Side-chain replacements in a minibinder against HigA

The target is the bacterial killer suppression protein HigA: MAKKIMQRIDDIEFAENLETLMKLPGNHHPLTGDRKGQFACDLVQPYRLIYRPVLNDTLLTNDSDNLIYSEITRVEIIEIVDYH

The starting design is a 79-residue minibinder: PPLPAAMELPNGNYLLSFNPPDPEAARRVIGQRLVVLLERAGLREDAAELRAIVESGDLNPEYEGDETPEQREWRRRRQ

Folding the sequences together gives this model.
């Protein structure tokens, strides 16, 4: 688990923005329902890393449908969950 | 002034910037937070393993699988 998490952090540091990150391995995807506006990527099954894009220096949106991914340069790390 | 590449937000969660100017410093900060998140998920043994990695300063362990050739090259040049 610990090595995979550090790899996911390294992926974030490699990417220039959210658009780049979403193209990397790890099944990065927006979430729906109660987690709308959040994103997930895979850790060690069944666990995922949950994060949310941050626009500018504040949390400006909770709706992934309105995001311009190439403009997102930071993410909020939210939690690690057992997510089937 | 620019914000740190990894920092605590007012809500208690942590911010991490893409392509930070000092990736190793950012990994140290976010690594400490990830230990807490593993504990919250009930993964105490994994949290202890990550804490040991963070405290040792070996924040760039060898990774296995699912990286692109470009990522591997970037990691090699960074180190």
């Amino acid at each position: 688990m610990a090595k995979k998490i550090m790899q996911r952090i390294d992926d974030i540091e490699f990417a220039e923005n959210l658009e780049t990150l979403m193209k990397l391995p790890g099944n990065h995807h927006p979430l729906t329902g109660d987690r709308k506006g959040q994103f997930a990527c895979d850790l060690v099954q069944p666990y995922r890393l949950i994060y949310r894009p941050v626009l500018n220096d504040t949390l400006l949106t909770n709706d992934s449908d309105n995001l311009i991914y190439s403009e997102i340069t930071r993410v909020e790390i939210i939690e690690i969950v057992d997510y089937h | 002034p620019p914000l740190p590449a990894a920092m605590e937000l007012p809500n208690g969660n942590y911010l991490l910037s893409f392509n930070p100017p000092d990736p190793e410093a950012a990994r140290r900060v976010i690594g400490q937070r990830l230990v807490v998140l593993l504990e919250r998920a009930g993964l105490r043994e994994d949290a202890a393993e990550l804490r040991a990695i963070v405290e040792s300063g070996d924040l760039n362990p060898e990774y296995e699988g699912d990286e692109t050739p470009e990522q591997r090259e970037w990691r090699r040049r960074r180190q």

The site spans the target's N-terminal helix, the loop after it and a strand running from Arg74 to Ile80. The binder pairs its second strand with that target strand and lays helices and loops around the target helix. All structures and outcomes here come from computation, and none has been measured in an assay. Each mutant is made from, and compared with, the best design so far, called the incumbent. Replacements are always in the binder, and target residues are identified as such.

1. Does the Leu15→Tyr/Ser17→Ala/Arg27→Ala mutant hold onto the target as well as the starting design? Yes, and it is predicted to hold better. Tyr15 keeps the contact with target Arg74 but leaves Val54, and Ala17 only grazes the target. Arg27 had formed salt bridges with target Asp10 and Glu13, whereas Ala27 makes a backbone hydrogen bond to Glu13. The small residue may allow a closer fit, though no replacement is tested alone. All three are carried forward.

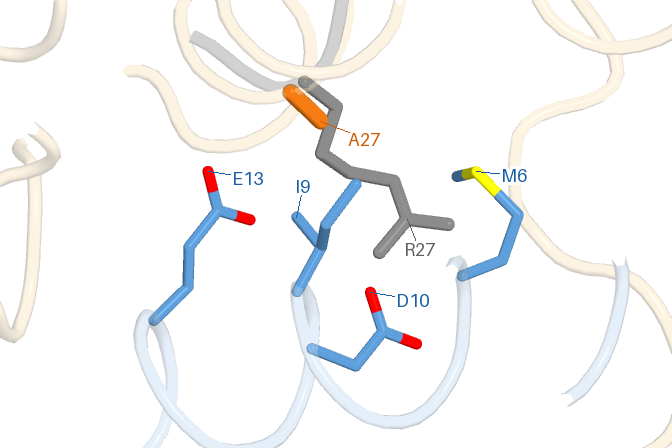
Arg27→Ala beside target Met6, Ile9, Asp10 and Glu13, with the old side chain gray, the new one orange and the target's residues blue. These views use one predicted model apiece and draw its polar contacts as dashes; the text goes by what most predictions agree on, which may be fewer bonds.

2. Does Gly31→Leu/Leu34→Ala weaken binding? No, it is predicted to strengthen it. Gly31 hardly reached target Ile9, while Leu31 rests against both Met6 and Ile9. Ala34 gives up most of the contact Leu34 had with target Ile5 and Ile9. Moving the bulk one turn along the binder's first helix probably suits this hydrophobic face. Both replacements join the incumbent.

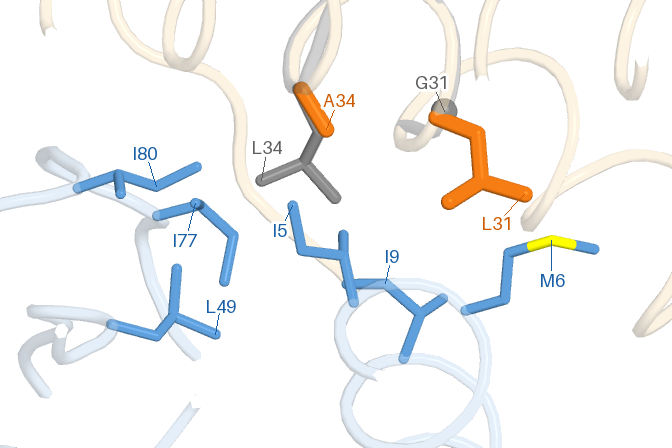
Gly31→Leu and Leu34→Ala near target Ile5, Met6, Ile9 and Ile80.

3. What is the verdict on Leu9→Arg/Ala17→Asp/Pro61→Val? Unfavorable, with much weaker binding predicted. Asp17 gains a salt bridge to target Arg74, but Arg9 loses the leucine's contact with target Glu76, and binder Asn11 loses its hydrogen bond there. Val61 stays on target Met6 and trades Lys3 for Gln7. Disturbance around Glu76 may outweigh the new charge pair.

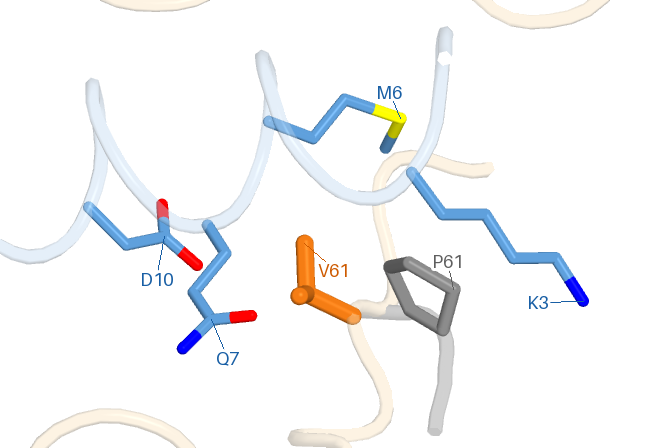
Pro61→Val with target Lys3, Met6, Gln7 and Asp10.

4. How would you characterize the effect of Phe18→Leu/Glu73→Arg? Predicted binding suffers. Binder Phe18 sits in a pocket between the target's helix and strand. Leucine keeps much of that contact, and the backbone hydrogen bond to target Thr73, but no longer reaches target Leu18, Leu21 or Ile72. Binder position 73 stays off the target either way, so an underfilled pocket is the likelier cause.

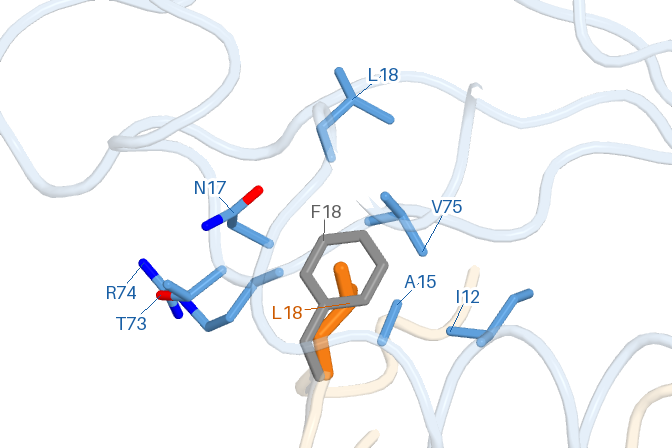
Phe18→Leu among target Ile12, Ala15, Leu18, Thr73 and Val75.

5. Does the Ala26→Lys/Leu31→Ala mutant hold on as well as the incumbent? No, it is expected to hold far less well. Lys26, like the alanine, only brushes target Glu13. Ala31 loses target Ile9 and scarcely meets Met6, and the backbone hydrogen bond from binder Ala27 disappears. Together with mutant 2, this suggests that position 31 needs hydrophobic bulk.

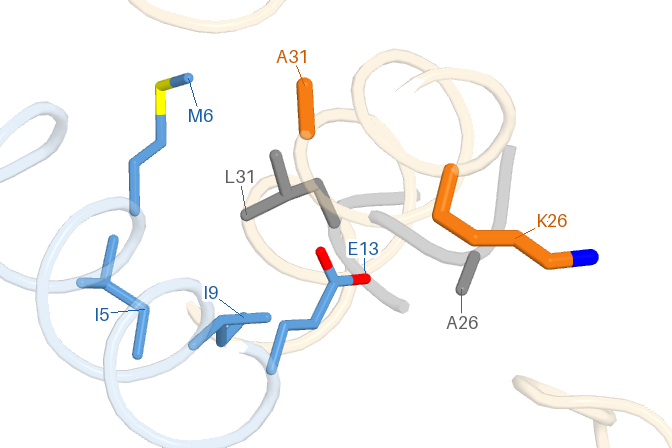
Ala26→Lys and Leu31→Ala with target Ile5, Met6, Ile9 and Glu13.

6. Does Phe18→Trp/Gln71→Arg weaken binding? Yes, sharply, in the prediction. Trp18 touches only target Glu16 and Thr73, suggesting that its larger ring cannot enter the pocket. Arg71 turns the glutamine's hydrogen bond with target Asp11 into salt bridges with Asp10 and Asp11, which apparently cannot compensate.

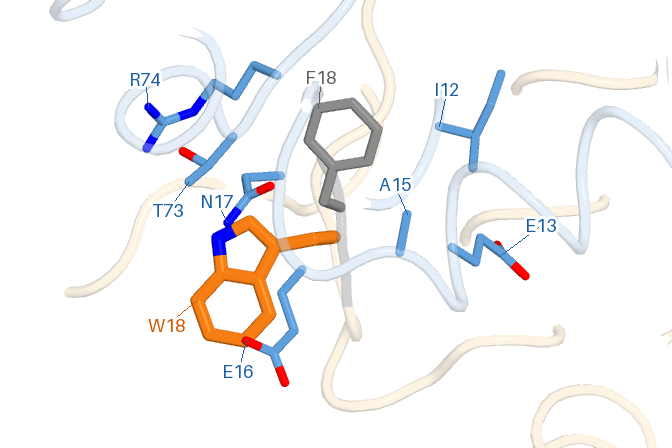
Phe18→Trp with target Ile12, Ala15, Glu16 and Thr73.

7. What is the verdict on Asn13→Asp/Phe18→Val? Unfavorable, as computed binding is far weaker. Asp13 puts a negative charge beside target Glu76, where asparagine made a hydrogen bond. The short Val18 loses the pocket interior and its backbone bond to target Thr73, and binder Tyr14 unpairs from target Ile77. Charge repulsion and a vacant pocket may both contribute.

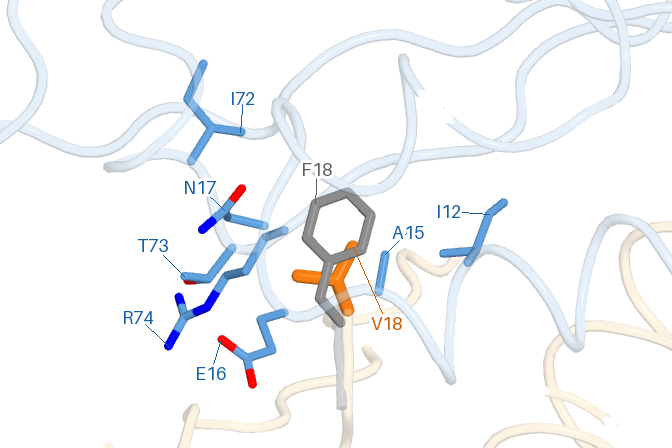
Phe18→Val with target Ile12, Glu16, Ile72 and Thr73.

8. How does Leu16→Phe/Ala27→Arg/Trp74→Arg affect binding? It is predicted to suffer badly. Phe16 keeps its backbone bond to target Val75, but its side chain shifts from target Ile12 and Glu13 to Ile77. Binder Arg74 retains only target Phe14, where tryptophan also covered Asp10 and Glu13. Arg27 regains its salt bridges, yet the lost packing seems to matter more.

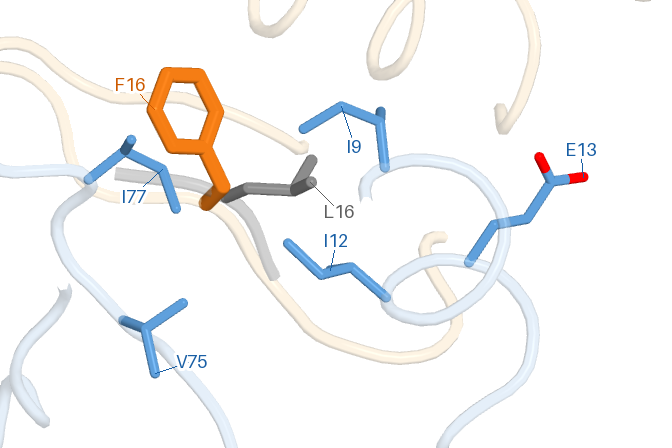
Leu16→Phe with target Ile12, Glu13, Val75 and Ile77.

9. Does the Tyr15→Trp/Leu37→Phe/Leu50→Trp mutant hold on as well as before? No, its modelled hold is much weaker. Each larger ring finds new target neighbors: Trp15 reaches Val54 and Glu76, Phe37 reaches Ile77, and Trp50 reaches Ile5. Meanwhile binder Leu31 leaves target Ile9, and binder Pro61 leaves Met6. The extra bulk may push well-fitted parts apart.

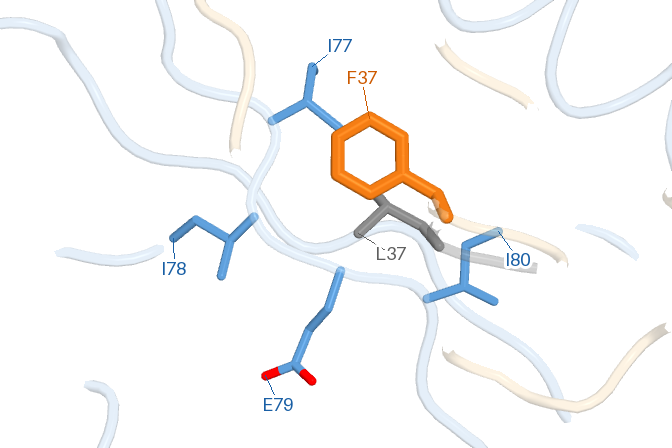
Leu37→Phe beside target Ile77, Ile78, Glu79 and Ile80.

10. Does Glu24→Leu/Arg33→Phe weaken binding? No, stronger binding is predicted. Neither original residue had a lasting contact with the target, nor does binder Leu24. Phe33, however, lies against target Ile77, and binder Leu59 returns to target Met6. An aromatic ring covering isoleucine is a plausible source of the gain, though an indirect effect of position 24 remains possible. Both replacements are carried forward.

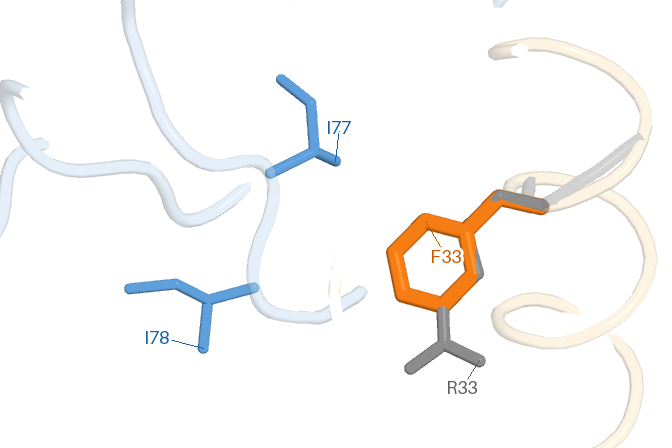
Arg33→Phe next to target Ile77 and Ile78.

11. What is the verdict on Pro20→Asn/Glu70→Tyr? Unfavorable, with a large predicted loss. Asn20 adds backbone and side-chain hydrogen bonds to target Glu13, while binder Ala27 loses its bond there. Tyr70 touches target Phe14, as the glutamate did. The contacts do not settle the cause, but proline may have usefully stiffened the loop carrying binder Phe18.

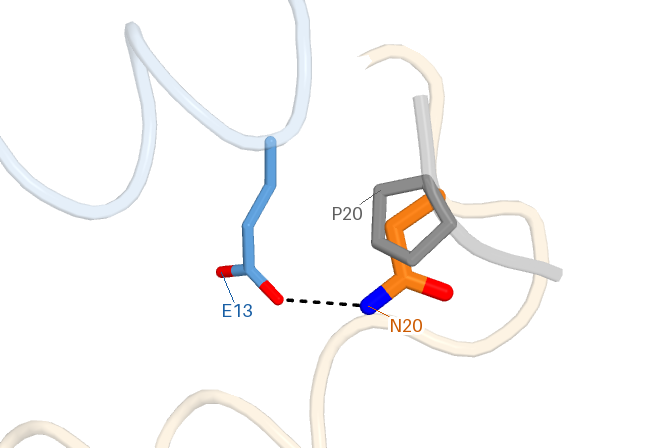
Pro20→Asn beside target Glu13.

12. What effect does Ile30→Val/Asp46→Tyr/Arg75→Glu have? Computed binding falls steeply. Val30 still meets target Ile9, and Tyr46 still meets target Met1. Binder Glu75 loses the arginine's contact with target Asp10. An acid probably suits this negatively charged patch poorly, although the other replacements may share the blame.

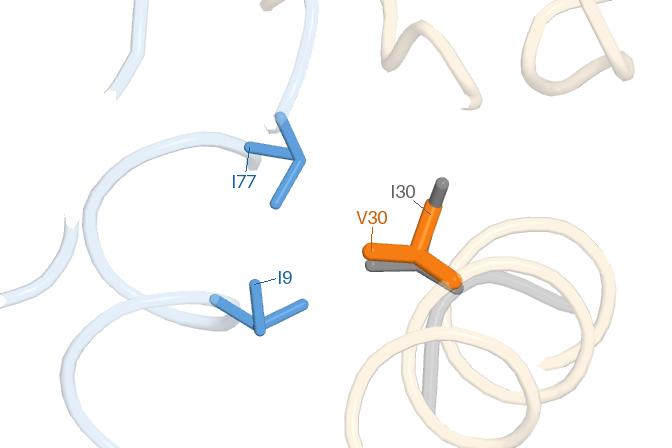
Ile30→Val with target Ile9 and Ile77.

13. Does the Leu3→Glu/Arg78→Lys mutant hold on as well as the incumbent? No, it is predicted to hold less well. Glu3 gains a salt bridge to target Arg74. Binder Arg78 had bridged target Asp10 and Glu13, but lysine keeps only Asp10. Arginine's broad charged tip may be better at spanning the two acids.

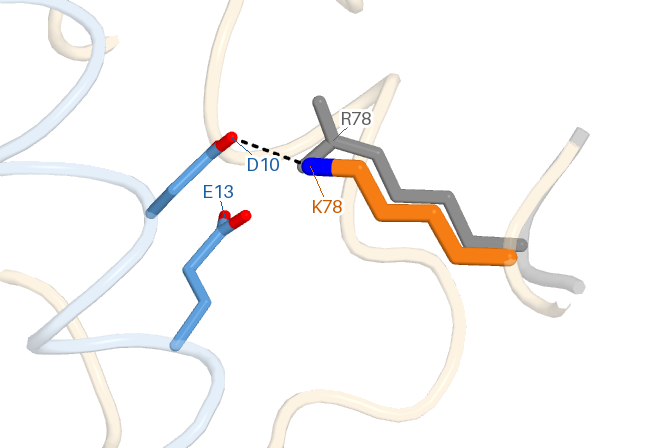
Arg78→Lys facing target Asp10 and Glu13.

14. Does Leu59→Ala/Pro61→Val weaken binding? Yes, according to the prediction. Ala59 is too short to keep the leucine's contact with target Met6, while Val61 touches target Lys3 and Met6 just as proline did. Less cover on Met6 could explain it, as could a looser loop, since mutant 3 also lost this proline and fared poorly.

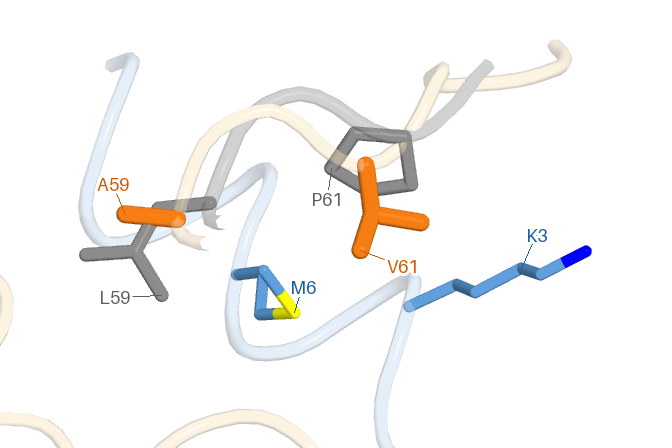
Leu59→Ala and Pro61→Val beside target Lys3 and Met6.

15. What is the verdict on Tyr14→Ile/Glu62→Trp/Asp66→Glu? Unfavorable, with far weaker binding expected. Ile14 preserves the backbone pairing with target Ile77, and Trp62 makes no lasting contact. Glu66 keeps the salt bridges to target Lys4 and Arg8, trading Pro25 for a hydrogen bond to Gln7. These modest shifts do not explain so large a drop.

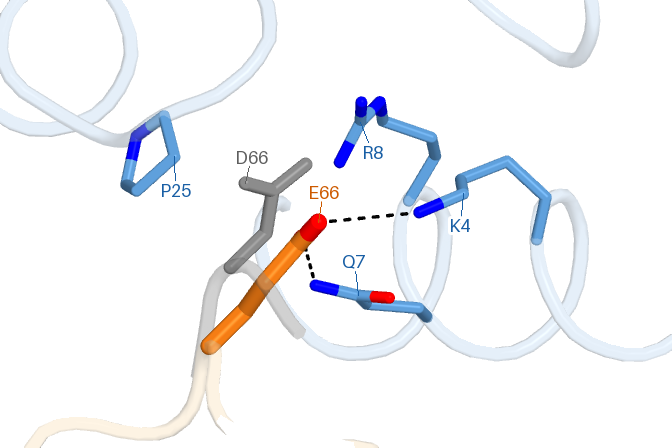
Asp66→Glu with target Lys4, Gln7, Arg8 and Pro25.

16. How would you characterize Leu16→Lys/Glu67→Tyr? It is predicted to harm binding greatly. Lys16 keeps the leucine's contacts and adds a salt bridge to target Glu13, but places a charge beside hydrophobic target Ile12. Tyr67 gains a hydrogen bond to target Asp10, while binder Tyr63 loses its hold on target Met6. Partly burying the lysine may cost more than its salt bridge returns.

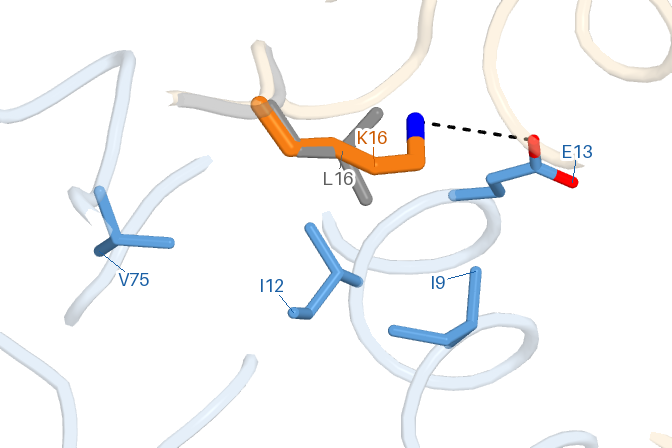
Leu16→Lys among target Ile9, Ile12, Glu13 and Val75.

17. Does the Asn13→Gln/Glu64→Leu mutant hold on as well as before? No, the model has it holding far less well. The longer Gln13 touches target Glu76 but loses the hydrogen bond. Position 64 still only skims target Lys4, though nearby binder Tyr63 loses its bond to the target Met6 backbone. As mutant 7 also suggests, position 13 may need asparagine's particular reach and neutral amide.

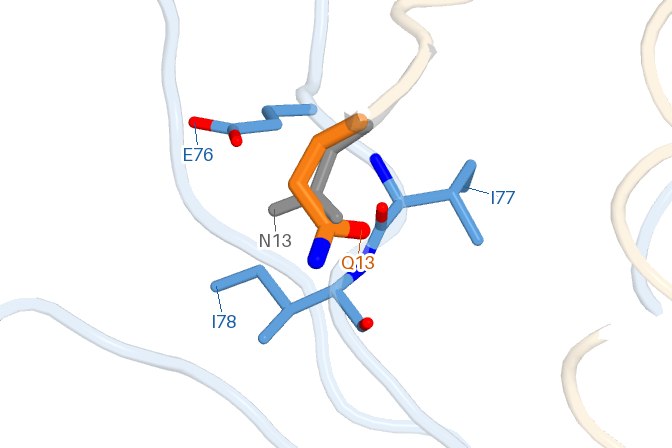
Asn13→Gln with target Glu76, Ile77 and Ile78.

18. Does Leu43→Trp/Glu67→Tyr weaken binding? No, predicted binding looks unaffected. Trp43 keeps target Tyr47 and adds Met1, and Tyr67 again bonds to target Asp10. These gains may be offset as binder Leu50 and Leu59 lose contacts on the target helix. Tyr67 being tolerated here points toward Lys16 as the trouble in mutant 16. The incumbent stays.

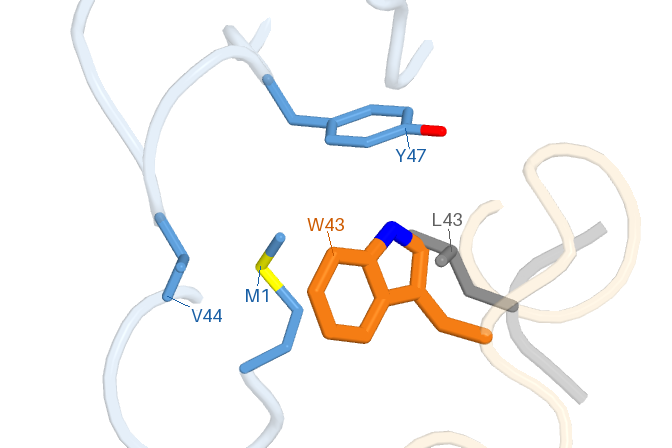
Leu43→Trp with target Met1, Val44 and Tyr47.

19. What is the verdict on Phe33→Tyr/Glu49→Ile? Indifferent, with no real change predicted. Tyr33 stays against target Ile77 and adds a hydrogen bond to its backbone, while Ile49 touches target Ala2 as glutamate did. The ring seems to matter more than the hydroxyl, and the incumbent is retained.

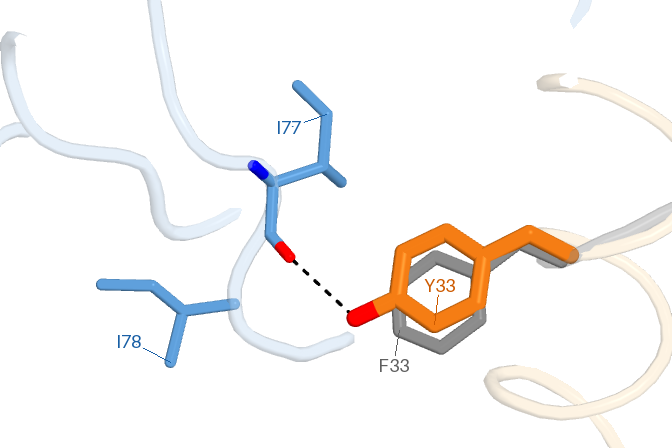
Phe33→Tyr beside target Ile77 and Ile78.

The best design overall is mutant 10, predicted to bind far better than the start. It carries Leu15→Tyr/Ser17→Ala/Glu24→Leu/Arg27→Ala/Gly31→Leu/Arg33→Phe/Leu34→Ala.

Its sequence is: PPLPAAMELPNGNYYLAFNPPDPLAAARVILQFAVVLLERAGLREDAAELRAIVESGDLNPEYEGDETPEQREWRRRRQ

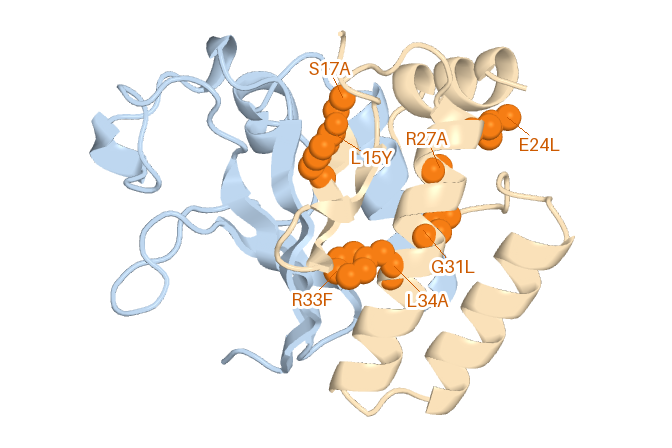
The whole final complex, with the target pale blue, the binder pale orange and the side chains that differ from the start shown as orange spheres.

The predictions favor a binder that pairs its backbone with the target strand and fits the neighboring hydrophobic surfaces closely. Because replacements came in groups, each preference is an inference. Binder position 18 does best with phenylalanine in the pocket lined by target Ile12, Leu18, Leu21, Ile72 and Val75. Leucine suits position 16 against target Ile12, position 31 against target Met6 and Ile9, and position 59 against target Met6. Alanine is favored alongside them at 27 and 34, and phenylalanine or tyrosine at 33 covers target Ile77.

Among polar contacts, the predictions favor binder Asn13 at target Glu76, and binder Arg75 and Arg78 at the acidic patch of target Asp10 and Glu13. They also favor keeping binder Trp74 over that patch and the prolines at 20 and 61. They discourage resizing the side chain at 18, adding several bulky rings at once, placing acids beside target acids, and giving up hydrophobic fit for an extra salt bridge.